# Shaping an antibody interface on a bacterial nucleotidyltransferase domain

The starting design was an antibody Fv set against helices and loops of a bacterial polymerase beta nucleotidyltransferase domain-containing protein. Every structure and binding outcome here came from computation rather than experiment.

Target: MRIMSQDIRAYLSESMQSDLNKVLSVLEKYDAEKVIVYGSVARGDYKDESDLDICVEGLDNEYFFMALAECMMASEHSVSMTDMSNASGYFRERILRKGKTVYERNRFEKRSGIRAGESEQSV

Starting design: VH: EVQLVQSGAEVKKPGSSVKVSCKASGGTFGNYPMSWVRQAPGQGLEWMGGIFPFVSLTNYAQKFQGRVTITADESTSTAYMELSSLRSEDTAVYYCARRDNKYRRLDSWGQGTLVTVSS VL: NFMLTQPHSVSESPGKTVTISCTRSSGSGKLYFVYWYQQRPGSAPTTVIYRNDKRPSGVPDRFSGSIDSSSNSASLTISGLKTEDEADYYCQSKDSSTTSYVFGGGTKLTVL

Modelled complex:
């Protein structure tokens, strides 16, 4: 199981928790390295109609739109997804400063791949 | 407001295929899932599958897996459902439907397409 | 997939209140989001409740929805019944394991 390094779950409604879990399962399937929630859900002042605003790291560009589509189909709440590599300026600063990390791949977990093996020496 | 207009009624023989179209107008086509739902005479609603058009991501009910193909053409804002190896129990009205929860708007349903399968 | 069980039919007089239940089968997981559709004879369904308790624009406020986690069920309540409410009503939810939609068997509402 990937490390969930955030306390945001303590104040999520059951329905938002369910949708976040579904989104994380999709992004884990696509081998995302890190997922950050920002916006009203991260602040805890969201409404039922609020977007689930997420920022991803380490998602292969080739799969970005398919991963987004799967998240949108799985979630009853609206999903907005941004790749951190496409975030800039004040928007990027706000995500890094105010965002809440809800998923980060354990660098020691076995995966399909060569990337995971190479990362282990740098930590 | 999204409007969904379906192709006309069809009469088919057992073993053949049918392809029903659903043209969307008055809204964004590619950003929202489109579902296909059928209703046999005197029976309830049964979900068949859906598509997210901008990447052609499909999901099919297990009952129809292998017989149903759902596609979309963004250039014409049209979704299609093809059902193969037709049997008499496939006689039904076939609906397309689209949901837009973000803007708290009504779901849109097509008018329905009657497909009759008889020898 | 799981099943959603509705009563086959309900009836009540104009001006009264009716409640239609929708119960998810035992041991099949929790019911989180429920949608309700109204279908008049010869017509396509229309949504009267989405995401448990919300009304689309144009649906009268005498339609209300609720969900009860202890009984793993949802309810559609129609108060101040009018003859135009006579229709079939379907609940619908999503199977999280397959991302499939599941409809209840439908309830015929008769307004006497």
């Amino acid at each position: 199981m990937r490390i969930m390094s955030q306390d945001i779950r303590a104040y999520l409604s059951e329905s938002m928790q369910s949708d976040l879990n579904k989104v994380l399962s999709v992004l884990e399937k696509y081998d995302a390295e890190k997922v950050i929630v920002y916006g009203s859900v991260a602040r805890g002042d969201y409404k039922d109609e609020s977007d689930l605003d997420i920022c991803v790291e380490g998602l292969d560009n080739e799969y970005f739109f398919m991963a987004l589509a799967e998240c949108m189909m799985a979630s009853e709440h609206s999903v907005s997804m941004t790749d951190m590599s496409n975030a800039s300026g004040y928007f990027r600063e706000r995500i890094l400063r105010k965002g809440k990390t809800v998923y980060e791949r354990n660098r020691f977990e076995k995966r399909s791949g060569i990337r995971a093996g190479e990362s282990e020496q740098s930590v | 407001e999204v409007q969904l207009v379906q192709s006309g009624a069809e009469v088919k023989k057992p073993g053949s295929s049918v392809k029903v179209s659903c043209k969307a107008s008055g809204g964004t086509f590619g950003n929202y899932p489109m579902s296909w739902v059928r209703q046999a005479p005197g029976q309830g609603l049964e979900w068949m599958g859906g598509i997210f058009p901008f990447v052609s991501l499909t999901n099919y009910a297990q009952k129809f897996q292998g017989r149903v193909t759902i596609t979309a053409d963004e250039s014409t804002s049209t979704a299609y459902m093809e059902l193969s190896s037709l049997r008499s129990e496939d006689t039904a009205v076939y609906y397309c439907a689209r949901r837009d929860n973000k803007y708290r708007r009504l779901d849109s349903w097509g008018q329905g397409t009657l497909v009759t399968v008889s020898s | 997939n799981f099943m959603l069980t509705q009563p086959h039919s309900v009836s009540e007089s104009p001006g009264k209140t009716v409640t239609i239940s929708c119960t998810r089968s035992s041991g099949s997981g929790k019911l989180y989001f429920v949608y309700w559709y109204q279908q008049r004879p010869g017509s396509a369904p229309t949504t009267v409740i989405y995401r448990n308790d919300k009304r689309p624009s144009g649906v009268p406020d005498r339609f209300s929805g609720s969900i009860d986690s202890s009984s793993n069920s949802a309810s559609l309540t129609i108060s101040g019944l009018k003859t135009e409410d006579e229709a079939d009503y379907y609940c619908q939810s999503k199977d999280s394991s397959t991302t499939s939609y599941v409809f209840g068997g439908g309830t015929k509402l008769t307004v006497l």

Numbering is sequential along each chain. Binder residues are marked heavy or light, and all others are the target's.

Heavy Phe52, Phe54, Val55 and Leu57 covered a largely hydrophobic helical face running from Phe65 to Met73. The light chain met more polar ground, forming salt bridges with Glu14, Asp48 and Glu76.

## The light-chain loops

The first mutant changed light tyrosine 32, which rested on Glu14 and Ser18, to arginine. For binding, the change was predicted to be detrimental, and the start remained the working design. No reliable pose emerged, so a preference for the flat ring could only be inferred.

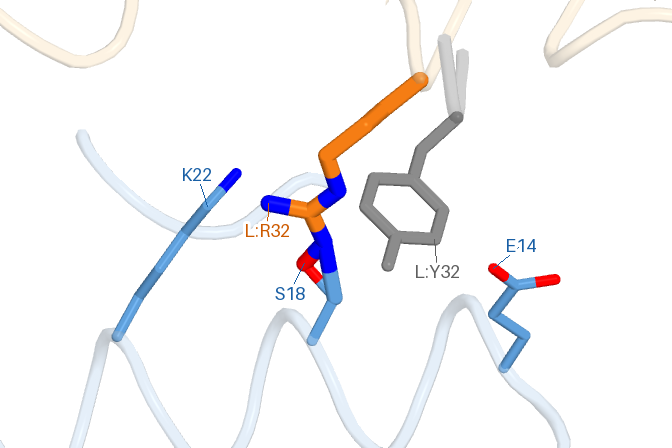
Light tyrosine 32 (gray) to arginine (orange), with target Glu14, Ser18 and Lys22 (blue). In every panel, a dashed line is a polar contact in that particular model; only those that persist from model to model count as bonds in the text.

Light lysine 94 to phenylalanine replaced a residue that made a salt bridge with Glu76 and a hydrogen bond to the Met73 backbone. This improved predicted affinity and was kept. The ring lay against Ala74 and Glu76, and heavy Tyr103 and Arg104 gained contacts. The added packing apparently outweighed the lost polar bonds.

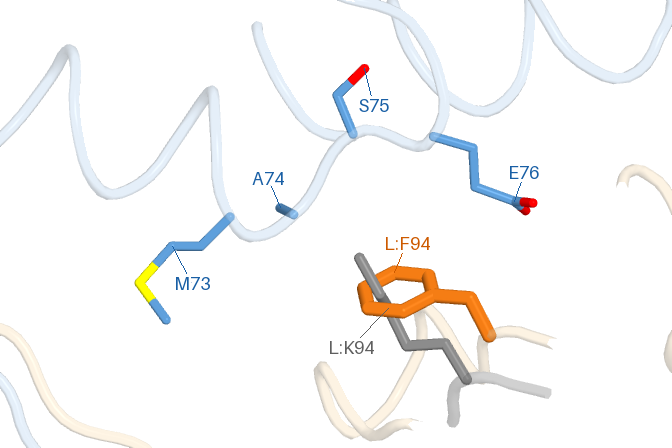
Light lysine 94 to phenylalanine, with target Met73, Ala74, Ser75 and Glu76.

Light proline 56, which had no stable contact with the target, was changed to alanine. With this change, modelled binding improved, and it joined the working design. Alanine made no stable contact either, but light Arg51 traded a backbone hydrogen bond to Asp48 for a salt bridge. Removing the rigid proline may have let the loop resettle.

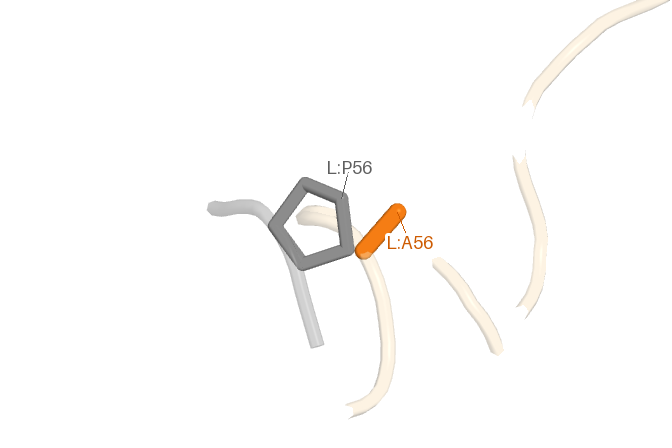
Light proline 56 to alanine, with no target residue near enough to draw.

The next mutant combined light tyrosine 32 to threonine with light phenylalanine 94 to tryptophan. The tyrosine had touched Glu14, Ser15 and Ser18, and the phenylalanine Ala74 and Glu76. Afterward, the binder was predicted to hold on more loosely than the working design, and both changes were dropped. Threonine hydrogen-bonded to Glu76, while tryptophan reached Met73 and bonded to the Ala74 backbone. Uncovering the Glu14 helix may have been the cost, though neither change was tested alone.

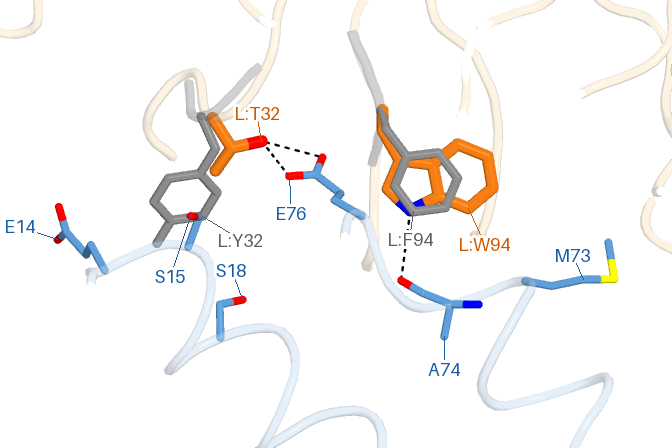
Light tyrosine 32 to threonine and phenylalanine 94 to tryptophan, with target Glu14, Ser15, Ser18, Met73, Ala74 and Glu76.

Light phenylalanine 94, still against Ala74 and Glu76, was then changed to leucine. Binding was expected to be far weaker than the working design's, so phenylalanine stayed. Leucine kept Glu76 but lost Ala74, suggesting that the site needed the ring's reach as well as hydrophobicity.

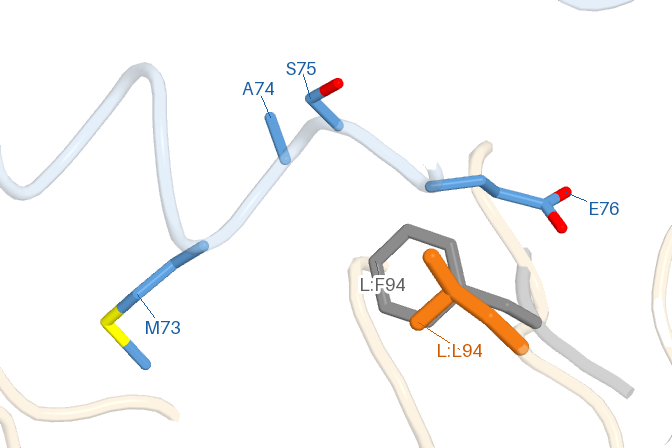
Light phenylalanine 94 to leucine, with target Met73, Ala74, Ser75 and Glu76.

## Heavy CDR3 and the acidic loop

Heavy asparagine 101, which only grazed Met72 and Ser78, was changed to leucine. The change was computed to be strongly detrimental and was discarded. The complex could not be modelled with confidence; perhaps the loop depended on a small polar residue here.

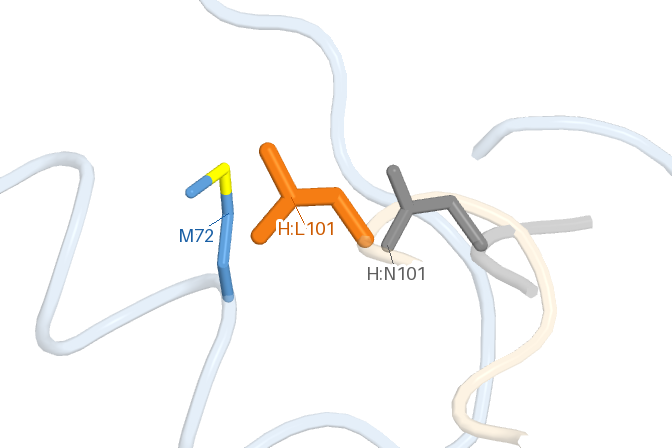
Heavy asparagine 101 to leucine, with target Met72.

Heavy lysine 102 to tyrosine altered a side chain lying against Glu49. It greatly weakened predicted affinity, and lysine was retained. There was no dependable structure to inspect, but losing a positive charge beside the acidic loop of Asp48, Glu49 and Asp51 was a plausible cause.

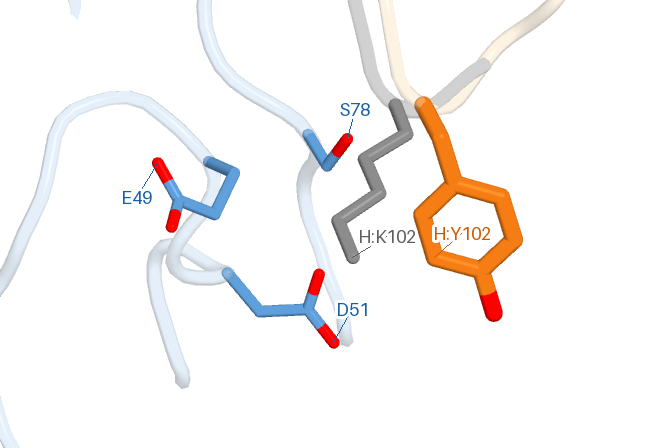
Heavy lysine 102 to tyrosine, with target Glu49, Asp51 and Ser78.

Heavy arginine 99 to glycine came together with light arginine 51 to lysine. The heavy arginine had bonded to the Met72 backbone, and the light one to Asp48 and the Glu76 backbone. With this pair, modelled binding weakened sharply, and neither was kept. The binder's placement became uncertain. Glycine may have loosened the loop, but the two effects could not be separated.

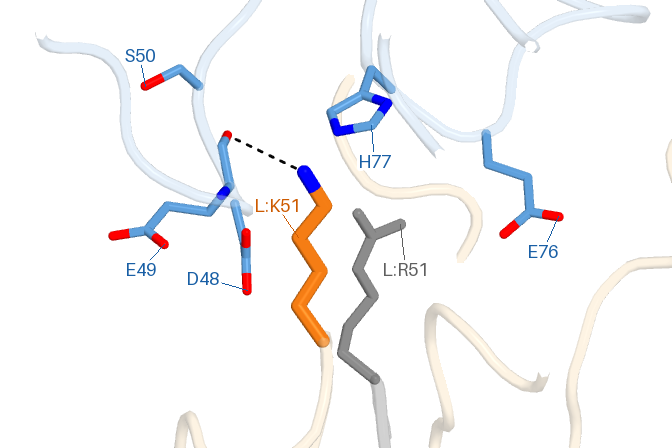
Light arginine 51 to lysine, with target Asp48, Glu49, Ser50, Glu76 and His77.

## The rim and the hydrophobic helix

Heavy proline 33 to leucine was paired with light aspartate 53 to asparagine; neither original residue touched the target consistently. After these changes, the binder was predicted to hold on more tightly, and both were carried forward. Leucine just brushed Met73, asparagine made no lasting contact, and hydrogen bonds from heavy CDR3 shifted. These contacts did not clearly explain the gain.

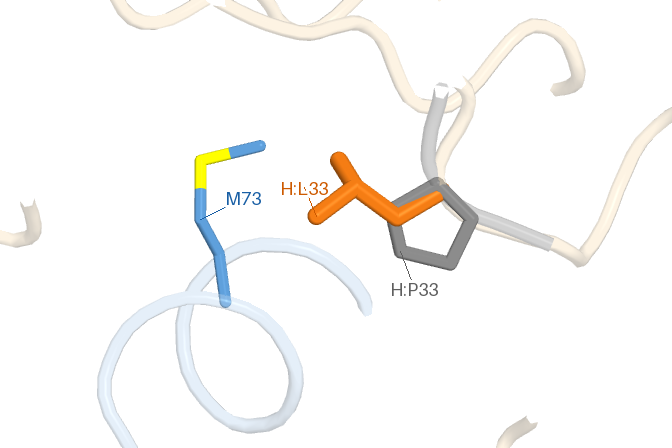
Heavy proline 33 to leucine, with target Met73.

Light serine 100, also without a regular partner on the target, was changed to alanine. Binding was expected to be on par with the working design's, so serine stayed. Alanine found no partner either, and gains and losses elsewhere seemingly cancelled.

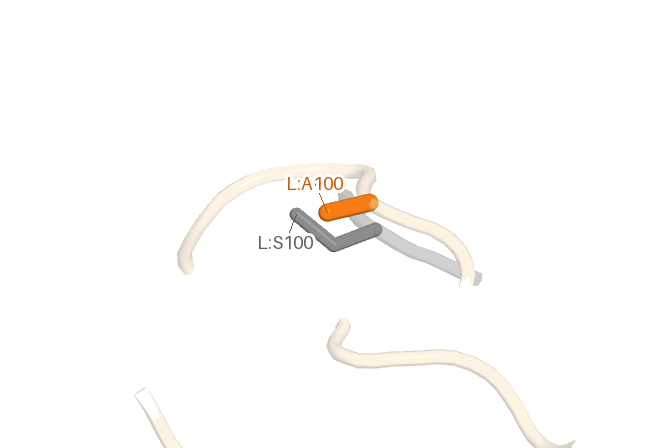
Light serine 100 to alanine, with no target residue near enough to draw.

Heavy phenylalanine 54, which spanned Phe65 and Ala69, was changed to leucine. For predicted binding this was detrimental, and it was set aside. Leucine reached only Phe65, suggesting that the broader ring covered the helix better.

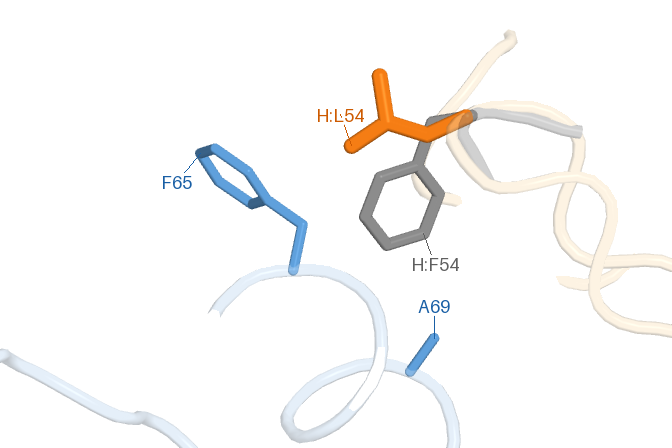
Heavy phenylalanine 54 to leucine, with target Phe65 and Ala69.

## Around the Met72 to His77 segment

Heavy arginine 104 to lysine was combined with light arginine 51 to isoleucine. Both arginines had bonded to the target's backbone, the heavy at Met72, Ser75 and Glu76, the light at Asp48 and Glu76. The pair improved computed affinity and entered the working design. Lysine bonded to the backbone of Met72, Ser75 and His77, isoleucine leaned on Asp48 and Glu49, and heavy Lys102 and light Phe33 gained hydrogen bonds. The loops may have seated better, though neither change could be credited alone.

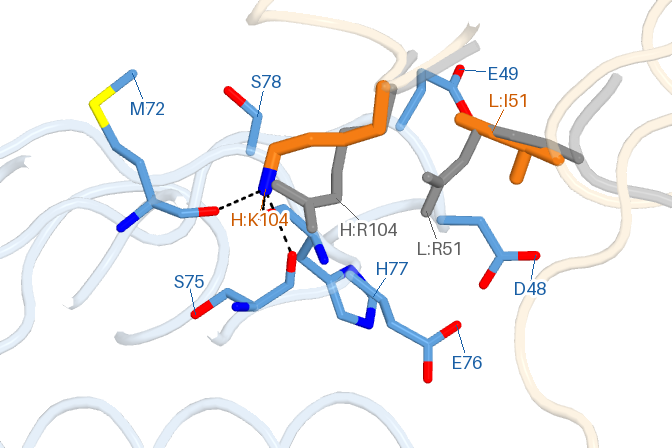
Heavy arginine 104 to lysine and light arginine 51 to isoleucine, with target Asp48, Glu49, Met72 and Ser75 to Ser78.

Heavy phenylalanine 54 to arginine came with light serine 96 to tryptophan. The ring had covered Phe65 and Ala69, while the serine scarcely reached Lys22. Afterward, the modelled grip was looser than the working design's, and both were dropped. Tryptophan spread over Ser15, Ser18, Asp19, Lys22 and Glu76, but arginine touched only Phe65. As with leucine at that position, losing the ring probably hurt, leaving tryptophan's own effect unknown.

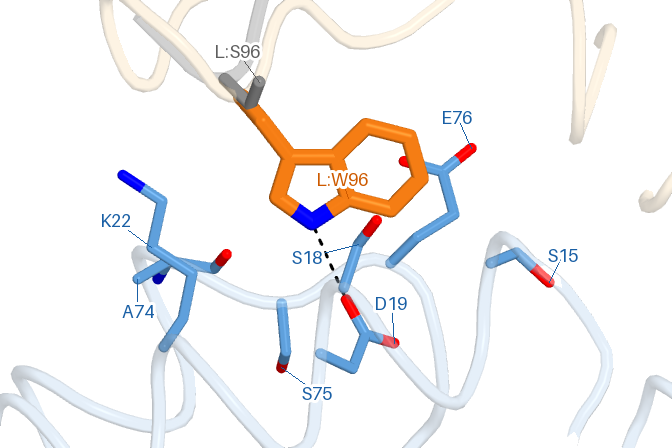
Light serine 96 to tryptophan, with target Ser15, Ser18, Asp19, Lys22 and Ala74 to Glu76.

Heavy asparagine 101, by now resting on Met72, was changed to methionine. With this change, predicted binding weakened, and asparagine stayed. Methionine lay on Met73 instead, while heavy Lys102 and Tyr103 lost contacts with Glu49. The longer side chain may have drawn its neighbours off the acidic loop.

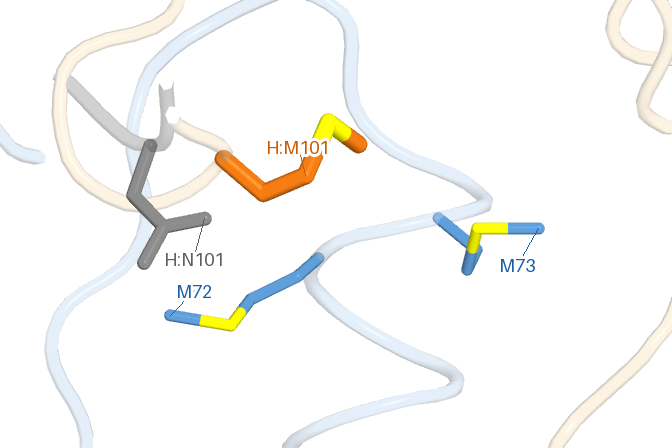
Heavy asparagine 101 to methionine, with target Met72 and Met73.

## The whole interface

The best design carried heavy Leu33 and Lys104 with light Ile51, Asn53, Ala56 and Phe94. It was predicted to bind far better than the start, through a confidently modelled interface.

Final design: VH: EVQLVQSGAEVKKPGSSVKVSCKASGGTFGNYLMSWVRQAPGQGLEWMGGIFPFVSLTNYAQKFQGRVTITADESTSTAYMELSSLRSEDTAVYYCARRDNKYKRLDSWGQGTLVTVSS VL: NFMLTQPHSVSESPGKTVTISCTRSSGSGKLYFVYWYQQRPGSAPTTVIYINNKRASGVPDRFSGSIDSSSNSASLTISGLKTEDEADYYCQSFDSSTTSYVFGGGTKLTVL

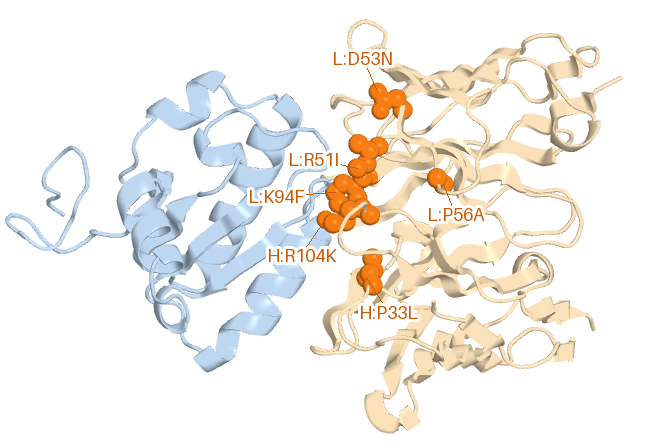
The final complex, with the target pale blue, the binder pale orange and side chains that differ from the start as orange spheres.

The predictions favored hydrophobic cover from heavy positions 52, 54, 55 and 57 over the Phe65 to Met73 helix, with phenylalanine at 54. They also favored light Tyr32 against the Glu14 helix and light Phe94 against Ala74 and Glu76. In heavy CDR3, they preferred a small polar residue at 101, lysine at 102 facing the acidic loop, and a positively charged donor to the target's backbone at 104, where lysine did well in combination with light Ile51.

They argued against replacing the rings at heavy 54, light 32 and light 94, placing larger hydrophobic residues at heavy 101, or giving up the charge at heavy 102. A salt bridge was not always worth preserving, and extra contacts alone did not ensure tighter predicted binding.